The starting design is a nanobody that sits against the strands and adjoining loops of its target, a DUF736 domain-containing protein, making contact mainly through CDR2 and CDR3.

Target sequence: MSTIGTFIRAGDIYTGTLLTLTLNVTVNIVPTDRNSDQGPDYRIYWGSVDCGAAWKRTNEAGRECLSVKIDDPAFPHPIYASLYPDDEPGLFNLVWKRPKG

Starting nanobody: QVQLVESGGGMVQPGGSLRLSCAASGFTLDNGVMHWVRRAPGKGPEWVSTILWELNIKSYADSVEGRFTISRDNAKNTLYLQMNSLKPEDTALYYCAKTVLTRTRPGLAYWGQGTQVTVSS

Here is the predicted structure of the unmutated complex.
């Protein structure tokens, strides 16, 4: 698995950079105005471009994390990743792993 | 020589209002993520509000929601915090801050001295 971004949280907004071999872009993960069981908890923006969504999850240790989906017409598949807290308060790591099979 | 200059603080009675300003020089505030953060005496920094400049998306701490309004004026390169219904708990040194993305990690840059808000009867 790989860390593909590091984010700072201020309030409910996460800001960070996707950094891979082909990506170096700043994104903002922004809470939605509507709290729906069926909709995402966050939208993801590159500048003004809506490029994804995120959902709140609780891991088995009882800590909050985000399931993140980022997509673009240039991607062969969407990026699915998880945003986990770092040991340093206020920092988060976006972690991706190749799906099996 | 980038700088953020906070102003508009002062002493007010509970229930009063103040408008804080944060003027930027040496850079423009467009395309940024800007924040208000406060430090009460003997306490660490407490996040107050955030604005995503380009999207004009605003967020507030629960303790100030409904009472404080973050806003911007692009022509004046200035960030504002309108504070209404002030309480003694709002007493603090108020800073504006910008999210910066470094090579190793993101962080907040505090380039000013802050402006003091004191709420007492």
């Amino acid at each position: 698995m790989s860390t593909i971004g590091t984010f700072i949280r201020a309030g409910d907004i996460y800001t960070g950079t996707l950094l891979t071999l082909t990506l170096n872009v700043t994104v903002n993960i922004v809470p939605t105005d509507r709290n729906s069981d069926q909709g995402p908890d966050y939208r993801i923006y590159w500048g003004s471009v809506d490029c994804g969504a995120a959902w709140k999850r609780t891991n088995e240790a009882g800590r909050e994390c985000l399931s993140v989906k980022i997509d673009d017409p240039a991607f062969p598949h969407p990026i699915y990743a998880s945003l986990y807290p770092d040991d340093e308060p206020g920092l988060f790591n976006l972690v991706w792993k190749r799906p099996k099979g | 020589q980038v700088q953020l200059v906070e102003s508009g603080g002062g002493m007010v009675q509970p229930g009063g209002s103040l408008r804080l300003s944060c003027a930027a020089s040496g850079f423009t505030l467009d395309n940024g993520v800007m924040h208000w953060v406060r430090r009460a005496p003997g306490k660490g920094p407490e996040w107050v509000s955030t604005i995503l400049w380009e999207l004009n998306i605003k967020s507030y701490a629960d303790s100030v929601e409904g009472r404080f309004t973050i806003s911007r004026d692009n022509a004046k390169n200035t960030l504002y915090l309108q504070m209404n219904s002030l309480k003694p708990e709002d007493t603090a040194l108020y800073y504006c801050a910008k999210t910066v993305l470094t090579r190793t990690r993101p962080g907040l840059a505090y380039w000013g001295q802050g402006t003091q808000v004191t709420v007492s009867s």

Residues are numbered sequentially along each chain, not by an antibody scheme. All structures here are computed, as is the direction of every change in binding, and none has been checked by experiment.

In CDR2, T50 and L52 rest on target I13, with L52 also reaching target N28. Binder E54 and L55 lie along target Y45, G47 and S48, and binder I57 meets target V30. In CDR3, T99 and L101 cover the area around target T15, P106 and L108 gather around target I8, and R105 forms a salt bridge with target E88. Framework W47 leans on target A10 and G11. Each round mutates the current lead, the best design so far, which at first is this one.

## Round 1: positions 101 and 108

L to V at position 101 with L to F at position 108 leaves predicted binding about the same. The shorter valine only grazes target T15, G16 and T17, where leucine lay against T15, G16 and T26, and phenylalanine loses target I8. These thinner contacts do not explain the tie, and the lead stays.

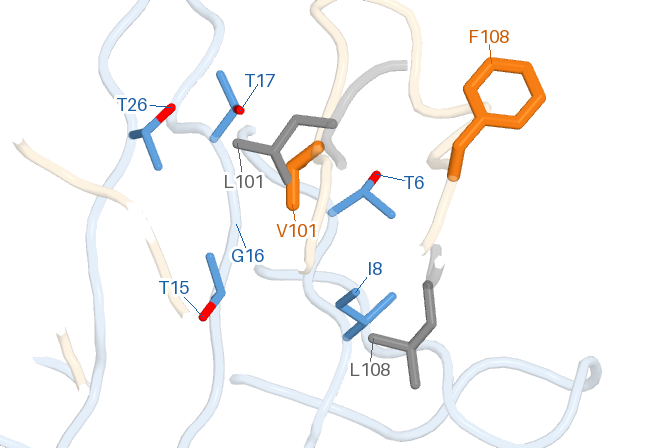
Binder L101V and L108F near target I8, T15 and G16, with old side chains gray, new ones orange and target residues blue. Each close-up shows one of several predicted models, with close polar atoms joined by dashes; some don't hold up in repeat predictions, and the text doesn't count them.

## Round 2: position 106

P to A at position 106 is predicted to impair binding. The proline nestles among target T6, F7, I8 and L91, whereas alanine reaches only I8. In this version of CDR3, the lost surface or the lost ring rigidity may be the cost. Proline stays.

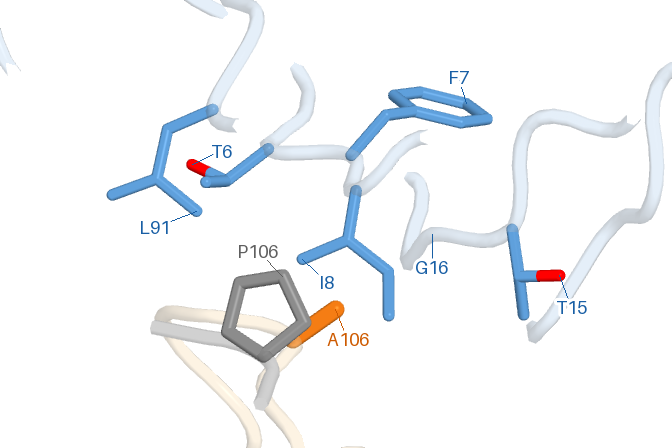
Binder P106A beside target T6, F7, I8 and L91.

## Round 3: position 107

G to Y at position 107 is a predicted gain and joins the current lead. Both residues merely brush target I8, so direct contact does not account for it. Replacing a flexible glycine may help CDR3 hold its shape.

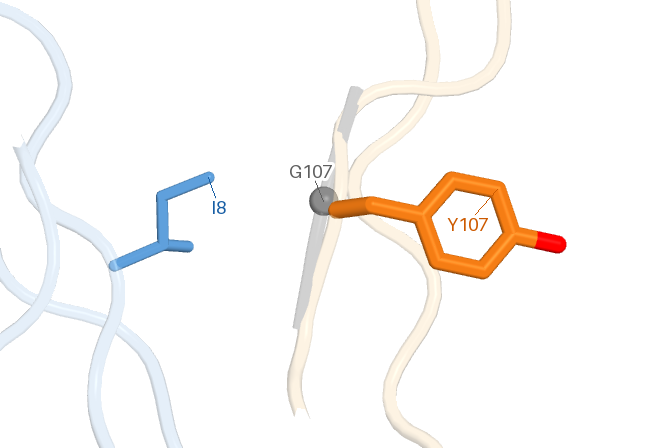
Binder G107Y beside target I8.

## Round 4: positions 52 and 106

L to R at position 52 with P to S at position 106 is strongly disfavored by the calculation and is dropped. Leucine lay on target I13 and N28, and proline in the patch around target I8, but the variant cannot be placed reliably. A long, charged arginine plausibly suits I13 poorly, though either mutation could contribute.

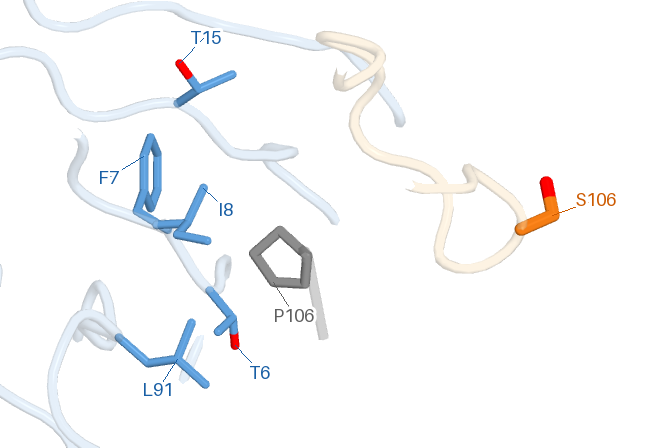
Binder P106S, laid onto the earlier design's pose, near target T6, F7, I8 and L91.

## Round 5: positions 33 and 108

V to Y at position 33 with L to F at position 108 brings a large predicted loss, and neither is kept. In the lead, V33 of CDR1 skims target T15 and N28, and binder L108 touches target I8. The variant has no dependable binding geometry. Since F108 was tolerated in round 1, crowding by the tyrosine is a reasonable suspicion.

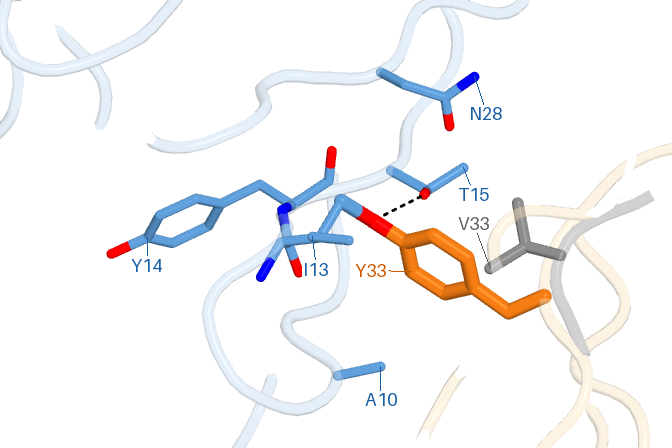
Binder V33Y near target I13, T15 and N28.

## Round 6: positions 54 and 105

E to K at position 54 with R to K at position 105 makes no appreciable predicted difference, so the lead stands. Binder K54 trades contact with target G47 for a glancing one with S48. Binder K105 keeps target L91 and the salt bridge to E88, but loses the bridge that arginine makes to D86 in this lead. The exact charge pattern seems to matter little, unless the two effects cancel.

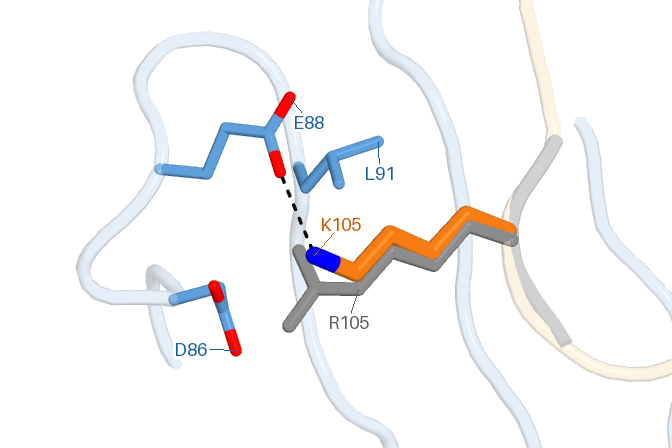
Binder R105K with target D86, E88 and L91.

## Round 7: positions 35 and 99

H to W at position 35 with T to H at position 99 is predicted to weaken binding and is set aside. Tryptophan presses on target I8 and A10, where H35 hardly reached A10, and binder residue 99 moves from target T15 to I8. Binder Y107 gains a hydrogen bond to the target T6 backbone, but binder W47, L52 and P106 lose target A10, I13 and T6, respectively. The added bulk may unseat useful contacts as it makes new ones.

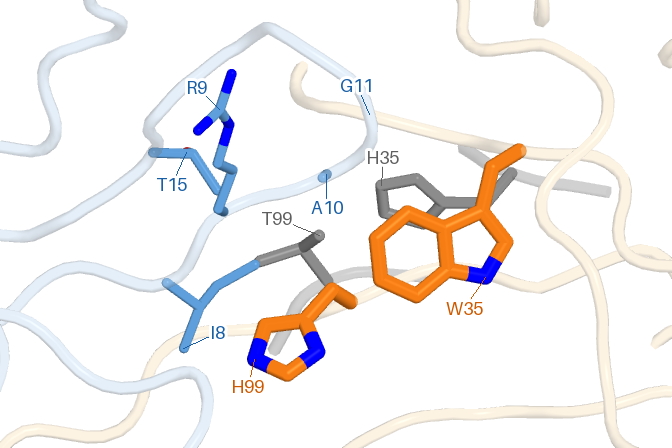
Binder H35W and T99H near target I8, A10 and T15.

## Round 8: positions 53 and 57

W to L at position 53 with I to Y at position 57 is predicted to improve binding, and both enter the current lead. Residue 53 has no lasting target contact in either form. Where isoleucine touched only target V30, tyrosine spreads over D12, I13, V30 and P31 and hydrogen bonds to D12, as binder S59 now does too. A ring for the nonpolar surface and a hydroxyl for the aspartate make a plausible explanation, although this round cannot separate the mutations.

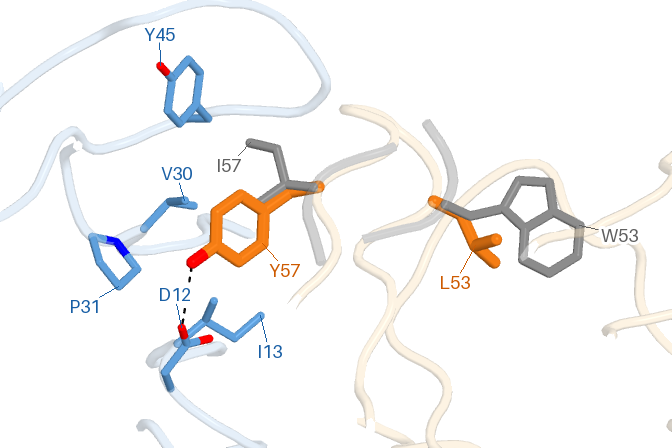
Binder I57Y and W53L with target D12, I13, V30 and P31.

## Round 9: position 52

With L to N at position 52, the design is expected to be a much weaker binder and is discarded. Leucine sat against target I13 and N28, and without it no trustworthy placement emerges. Asparagine is similar in size but polar, which suggests that this site depends on hydrophobic contact.

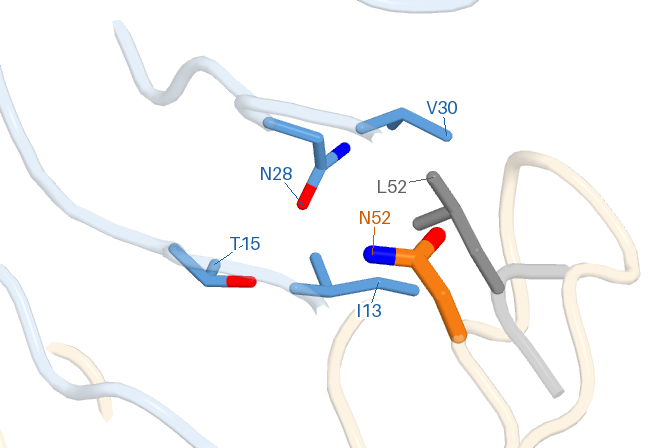
Binder L52N near target I13 and N28.

## Round 10: positions 57 and 107

Y to F at position 57 with Y to V at position 107 is disfavored by the calculation, so both tyrosines remain. Phenylalanine still covers target I13, V30 and P31, but the hydrogen bonds from binder residues 57 and 59 to target D12 disappear. Valine also loses the contact Y107 had with target I8. The result fits a role for the Y57 hydroxyl without isolating it.

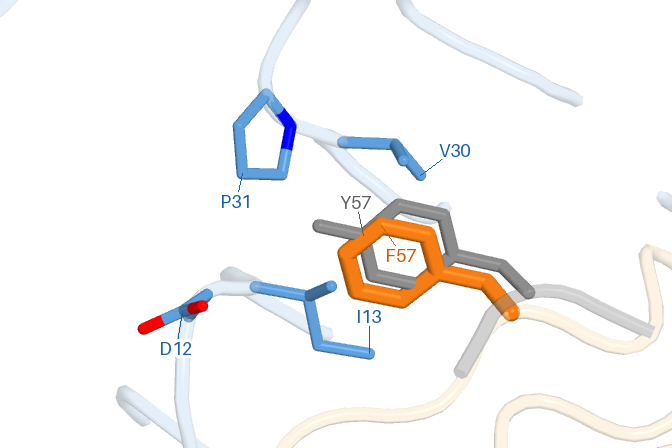
Binder Y57F with target D12, I13, V30 and P31.

## Round 11: positions 99 and 106

T to I at position 99 with P to A at position 106 is roughly neutral in the calculation, and the lead is unchanged. Isoleucine meets target I8 more faintly than threonine did, and alanine gives up target T6, I8 and L91. Binder R105 swaps its salt bridge to target E88 for contact with T6. Why these losses carry no net cost is unclear.

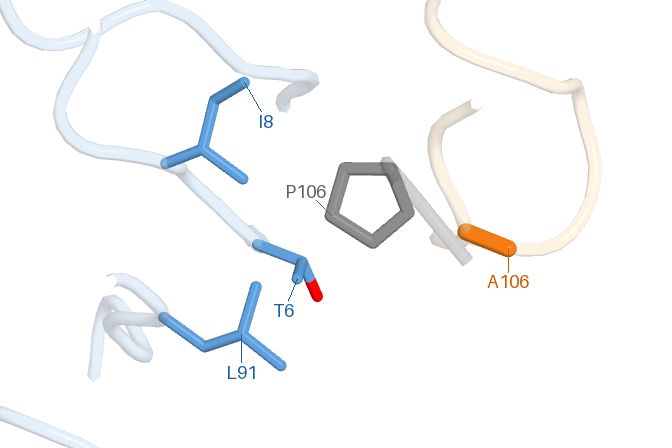
Binder P106A near target T6, I8 and L91.

## Round 12: positions 52 and 55

L to F at position 52 with L to D at position 55 is predicted to impair binding severely, and both leucines stay. They cover target I13 and N28, and target Y45 and S48, respectively, while the variant's position is uncertain. Phenylalanine may be too bulky, or aspartate too costly to bury against Y45.

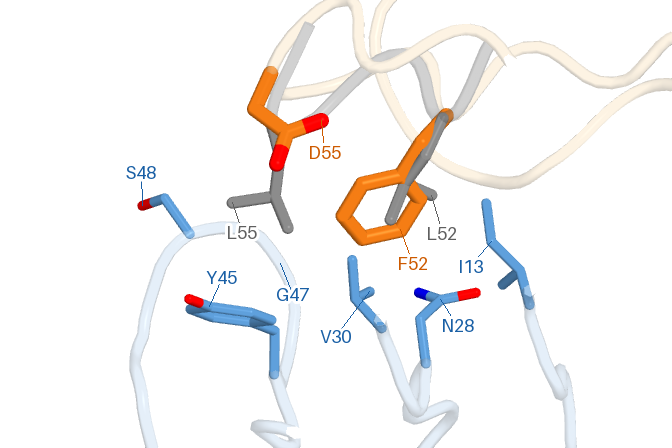
Binder L52F and L55D near target I13, N28, Y45 and S48.

## Round 13: positions 101 and 106

L to V at position 101 with P to A at position 106 is predicted to strengthen binding, and this becomes the current lead. Both side chains touch less: valine keeps target G16 but not T15, and alanine keeps target I8 but not T6 or L91. Around them, the backbone of binder T102 gains a hydrogen bond to target T17, binder T99 moves from target I8 to T15, and binder L108 reaches target A10.

The smaller residues may let CDR3 settle differently against the strands. Alanine alone was a predicted loss in round 2, so its effect appears to depend on the surrounding sequence.

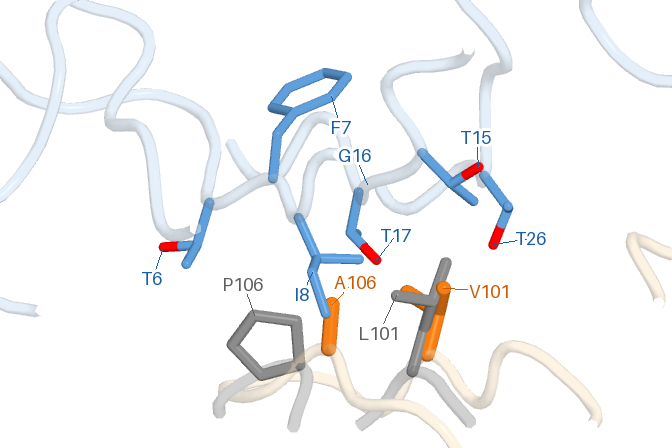
Binder L101V and P106A with target I8, T15, G16 and T17.

## Round 14: position 57

Y to I at position 57 is a predicted loss and is not adopted. Restoring the original residue leaves only target V30, removing contact with D12 and I13 and the hydrogen bond to D12. This single reversal supports what round 8 could only suggest: the tyrosine itself contributes.

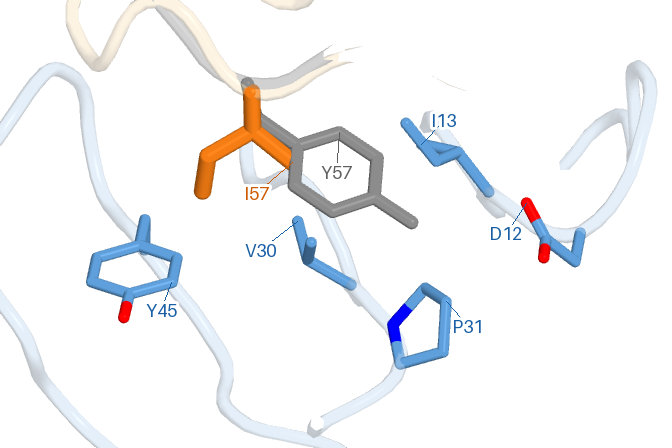
Binder Y57I with target D12, I13 and V30.

## Round 15: positions 55 and 106

L to Q at position 55 with A to W at position 106 is heavily disfavored by the calculation, so the lead holds. Glutamine stays on target Y45 and hydrogen bonds to N28 and the G47 backbone, while tryptophan leaves target I8 and just grazes L91. The nanobody shifts and loses its bond to target T17. New hydrogen bonds need not mean a better interface, and here the large tryptophan may displace CDR3.

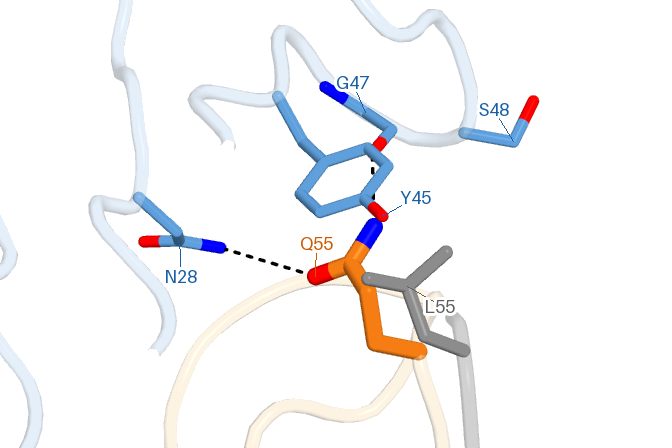
Binder L55Q with target N28, Y45, G47 and S48.

## Round 16: position 35

H to R at position 35 is expected to give a weaker binder, and histidine is retained. Either residue contacts target A10, but with arginine, binder T99, A106 and L108 lose target T15, I8 and A10, respectively. As in round 7, a larger residue here may disturb its neighbors, despite new contacts from binder T99 and Y107 to target I8.

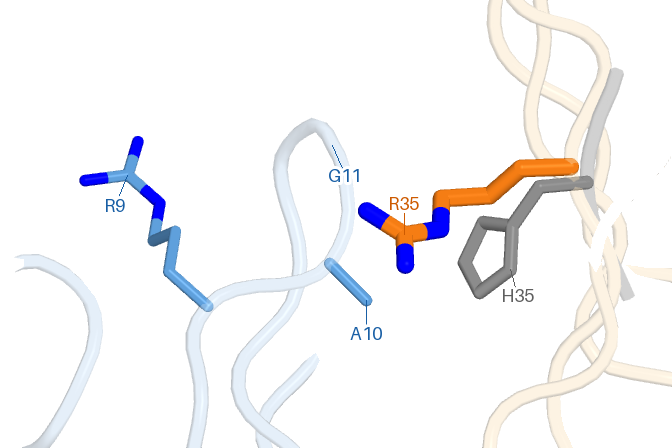
Binder H35R beside target R9, A10 and G11.

## Round 17: positions 57 and 99

Y to I at position 57 with T to L at position 99 produces a large predicted loss and is rejected. Isoleucine again keeps only target V30, and leucine meets target I8 instead of T15. The nanobody moves, losing the bond to target T17. The drop is greater than in round 14, suggesting that leucine adds a penalty.

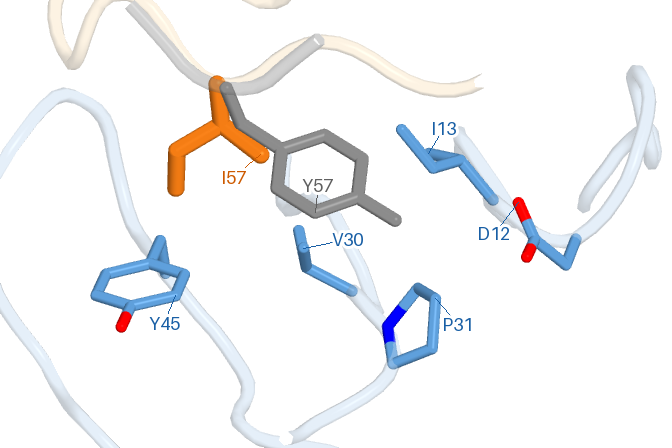
Binder Y57I near target D12, I13, V30 and P31.

## Round 18: positions 55 and 108

L to K at position 55 with L to F at position 108 is predicted to weaken binding sharply, and neither is carried forward. Lysine keeps target Y45 and S48 and adds a hydrogen bond to the S48 backbone, while phenylalanine loses target A10. Partly burying a charge may be costly, or binder L108 may matter more now than in round 1.

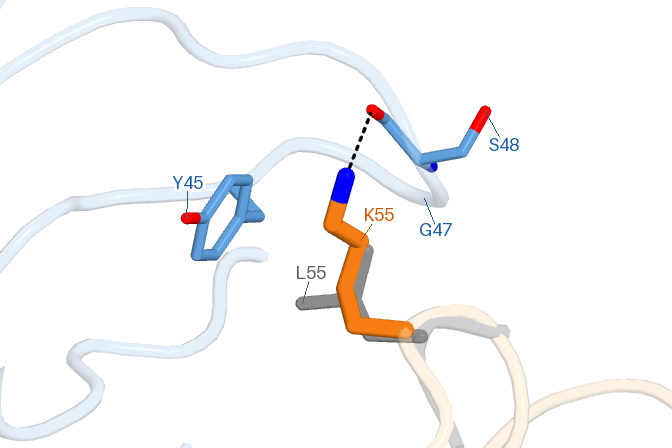
Binder L55K with target Y45, G47 and S48.

## Round 19: positions 54 and 107

E to H at position 54 with Y to L at position 107 is expected to make a far weaker binder, leaving the lead in place. Binder residue 54 still meets target G47, and 107 still skims target I8. Elsewhere, binder L108 loses target A10 and binder V33 gains target I13. Such modest changes do not explain so large a drop.

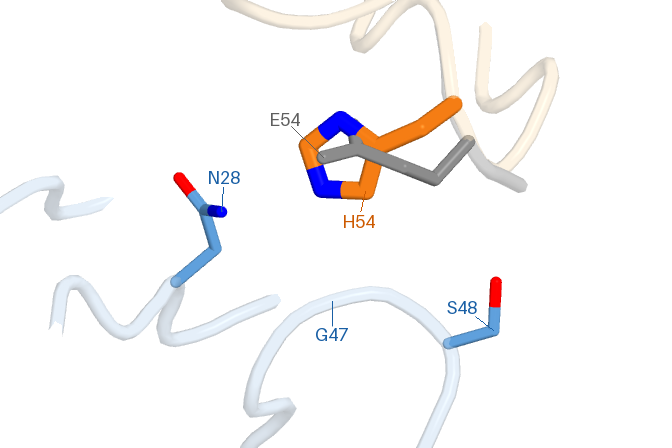
Binder E54H near target N28, G47 and S48.

## What this target wants

The best design is the one from round 13, predicted to bind far better than the start, with a confidently modelled interface. It carries W to L at position 53, I to Y at 57, L to V at 101, P to A at 106 and G to Y at 107.

Final nanobody: QVQLVESGGGMVQPGGSLRLSCAASGFTLDNGVMHWVRRAPGKGPEWVSTILLELNYKSYADSVEGRFTISRDNAKNTLYLQMNSLKPEDTALYYCAKTVVTRTRAYLAYWGQGTQVTVSS

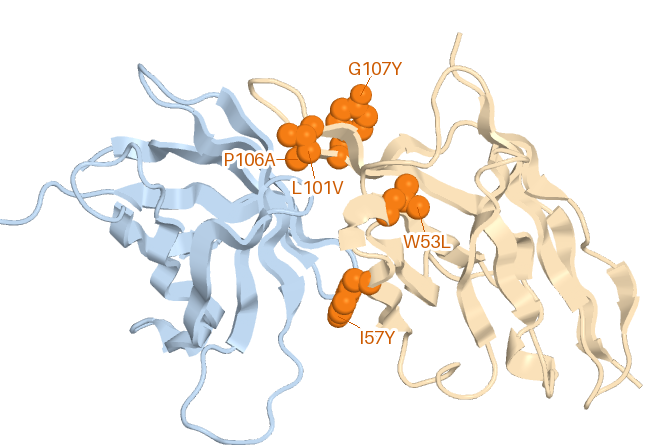
The final complex, with the target pale blue, the binder pale orange and side chains that differ from the start as orange spheres.

In CDR2, the predictions most clearly favor leucine at 52, against target I13 and N28, and tyrosine at 57, which covers target I13 and V30 and joins binder S59 in hydrogen bonding to target D12. Leucine at 55, against target Y45, also looks preferable, though it was only replaced alongside other mutations.

In CDR3, they favor small side chains at 101 and 106 together, in an arrangement that puts binder T99 on target T15, the binder T102 backbone on target T17 and binder L108 on target A10. Tyrosine is favored over glycine at 107 despite little direct contact. The starting salt bridge to target E88 is absent from the final interface and appears dispensable.

The predictions argue against a polar residue at binder position 52, losing the tyrosine at 57, and a larger residue at 35. With less certainty, because the mutations came in pairs, they also argue against polar or charged residues at 55 and bulky aromatics at 33, 52 and 106.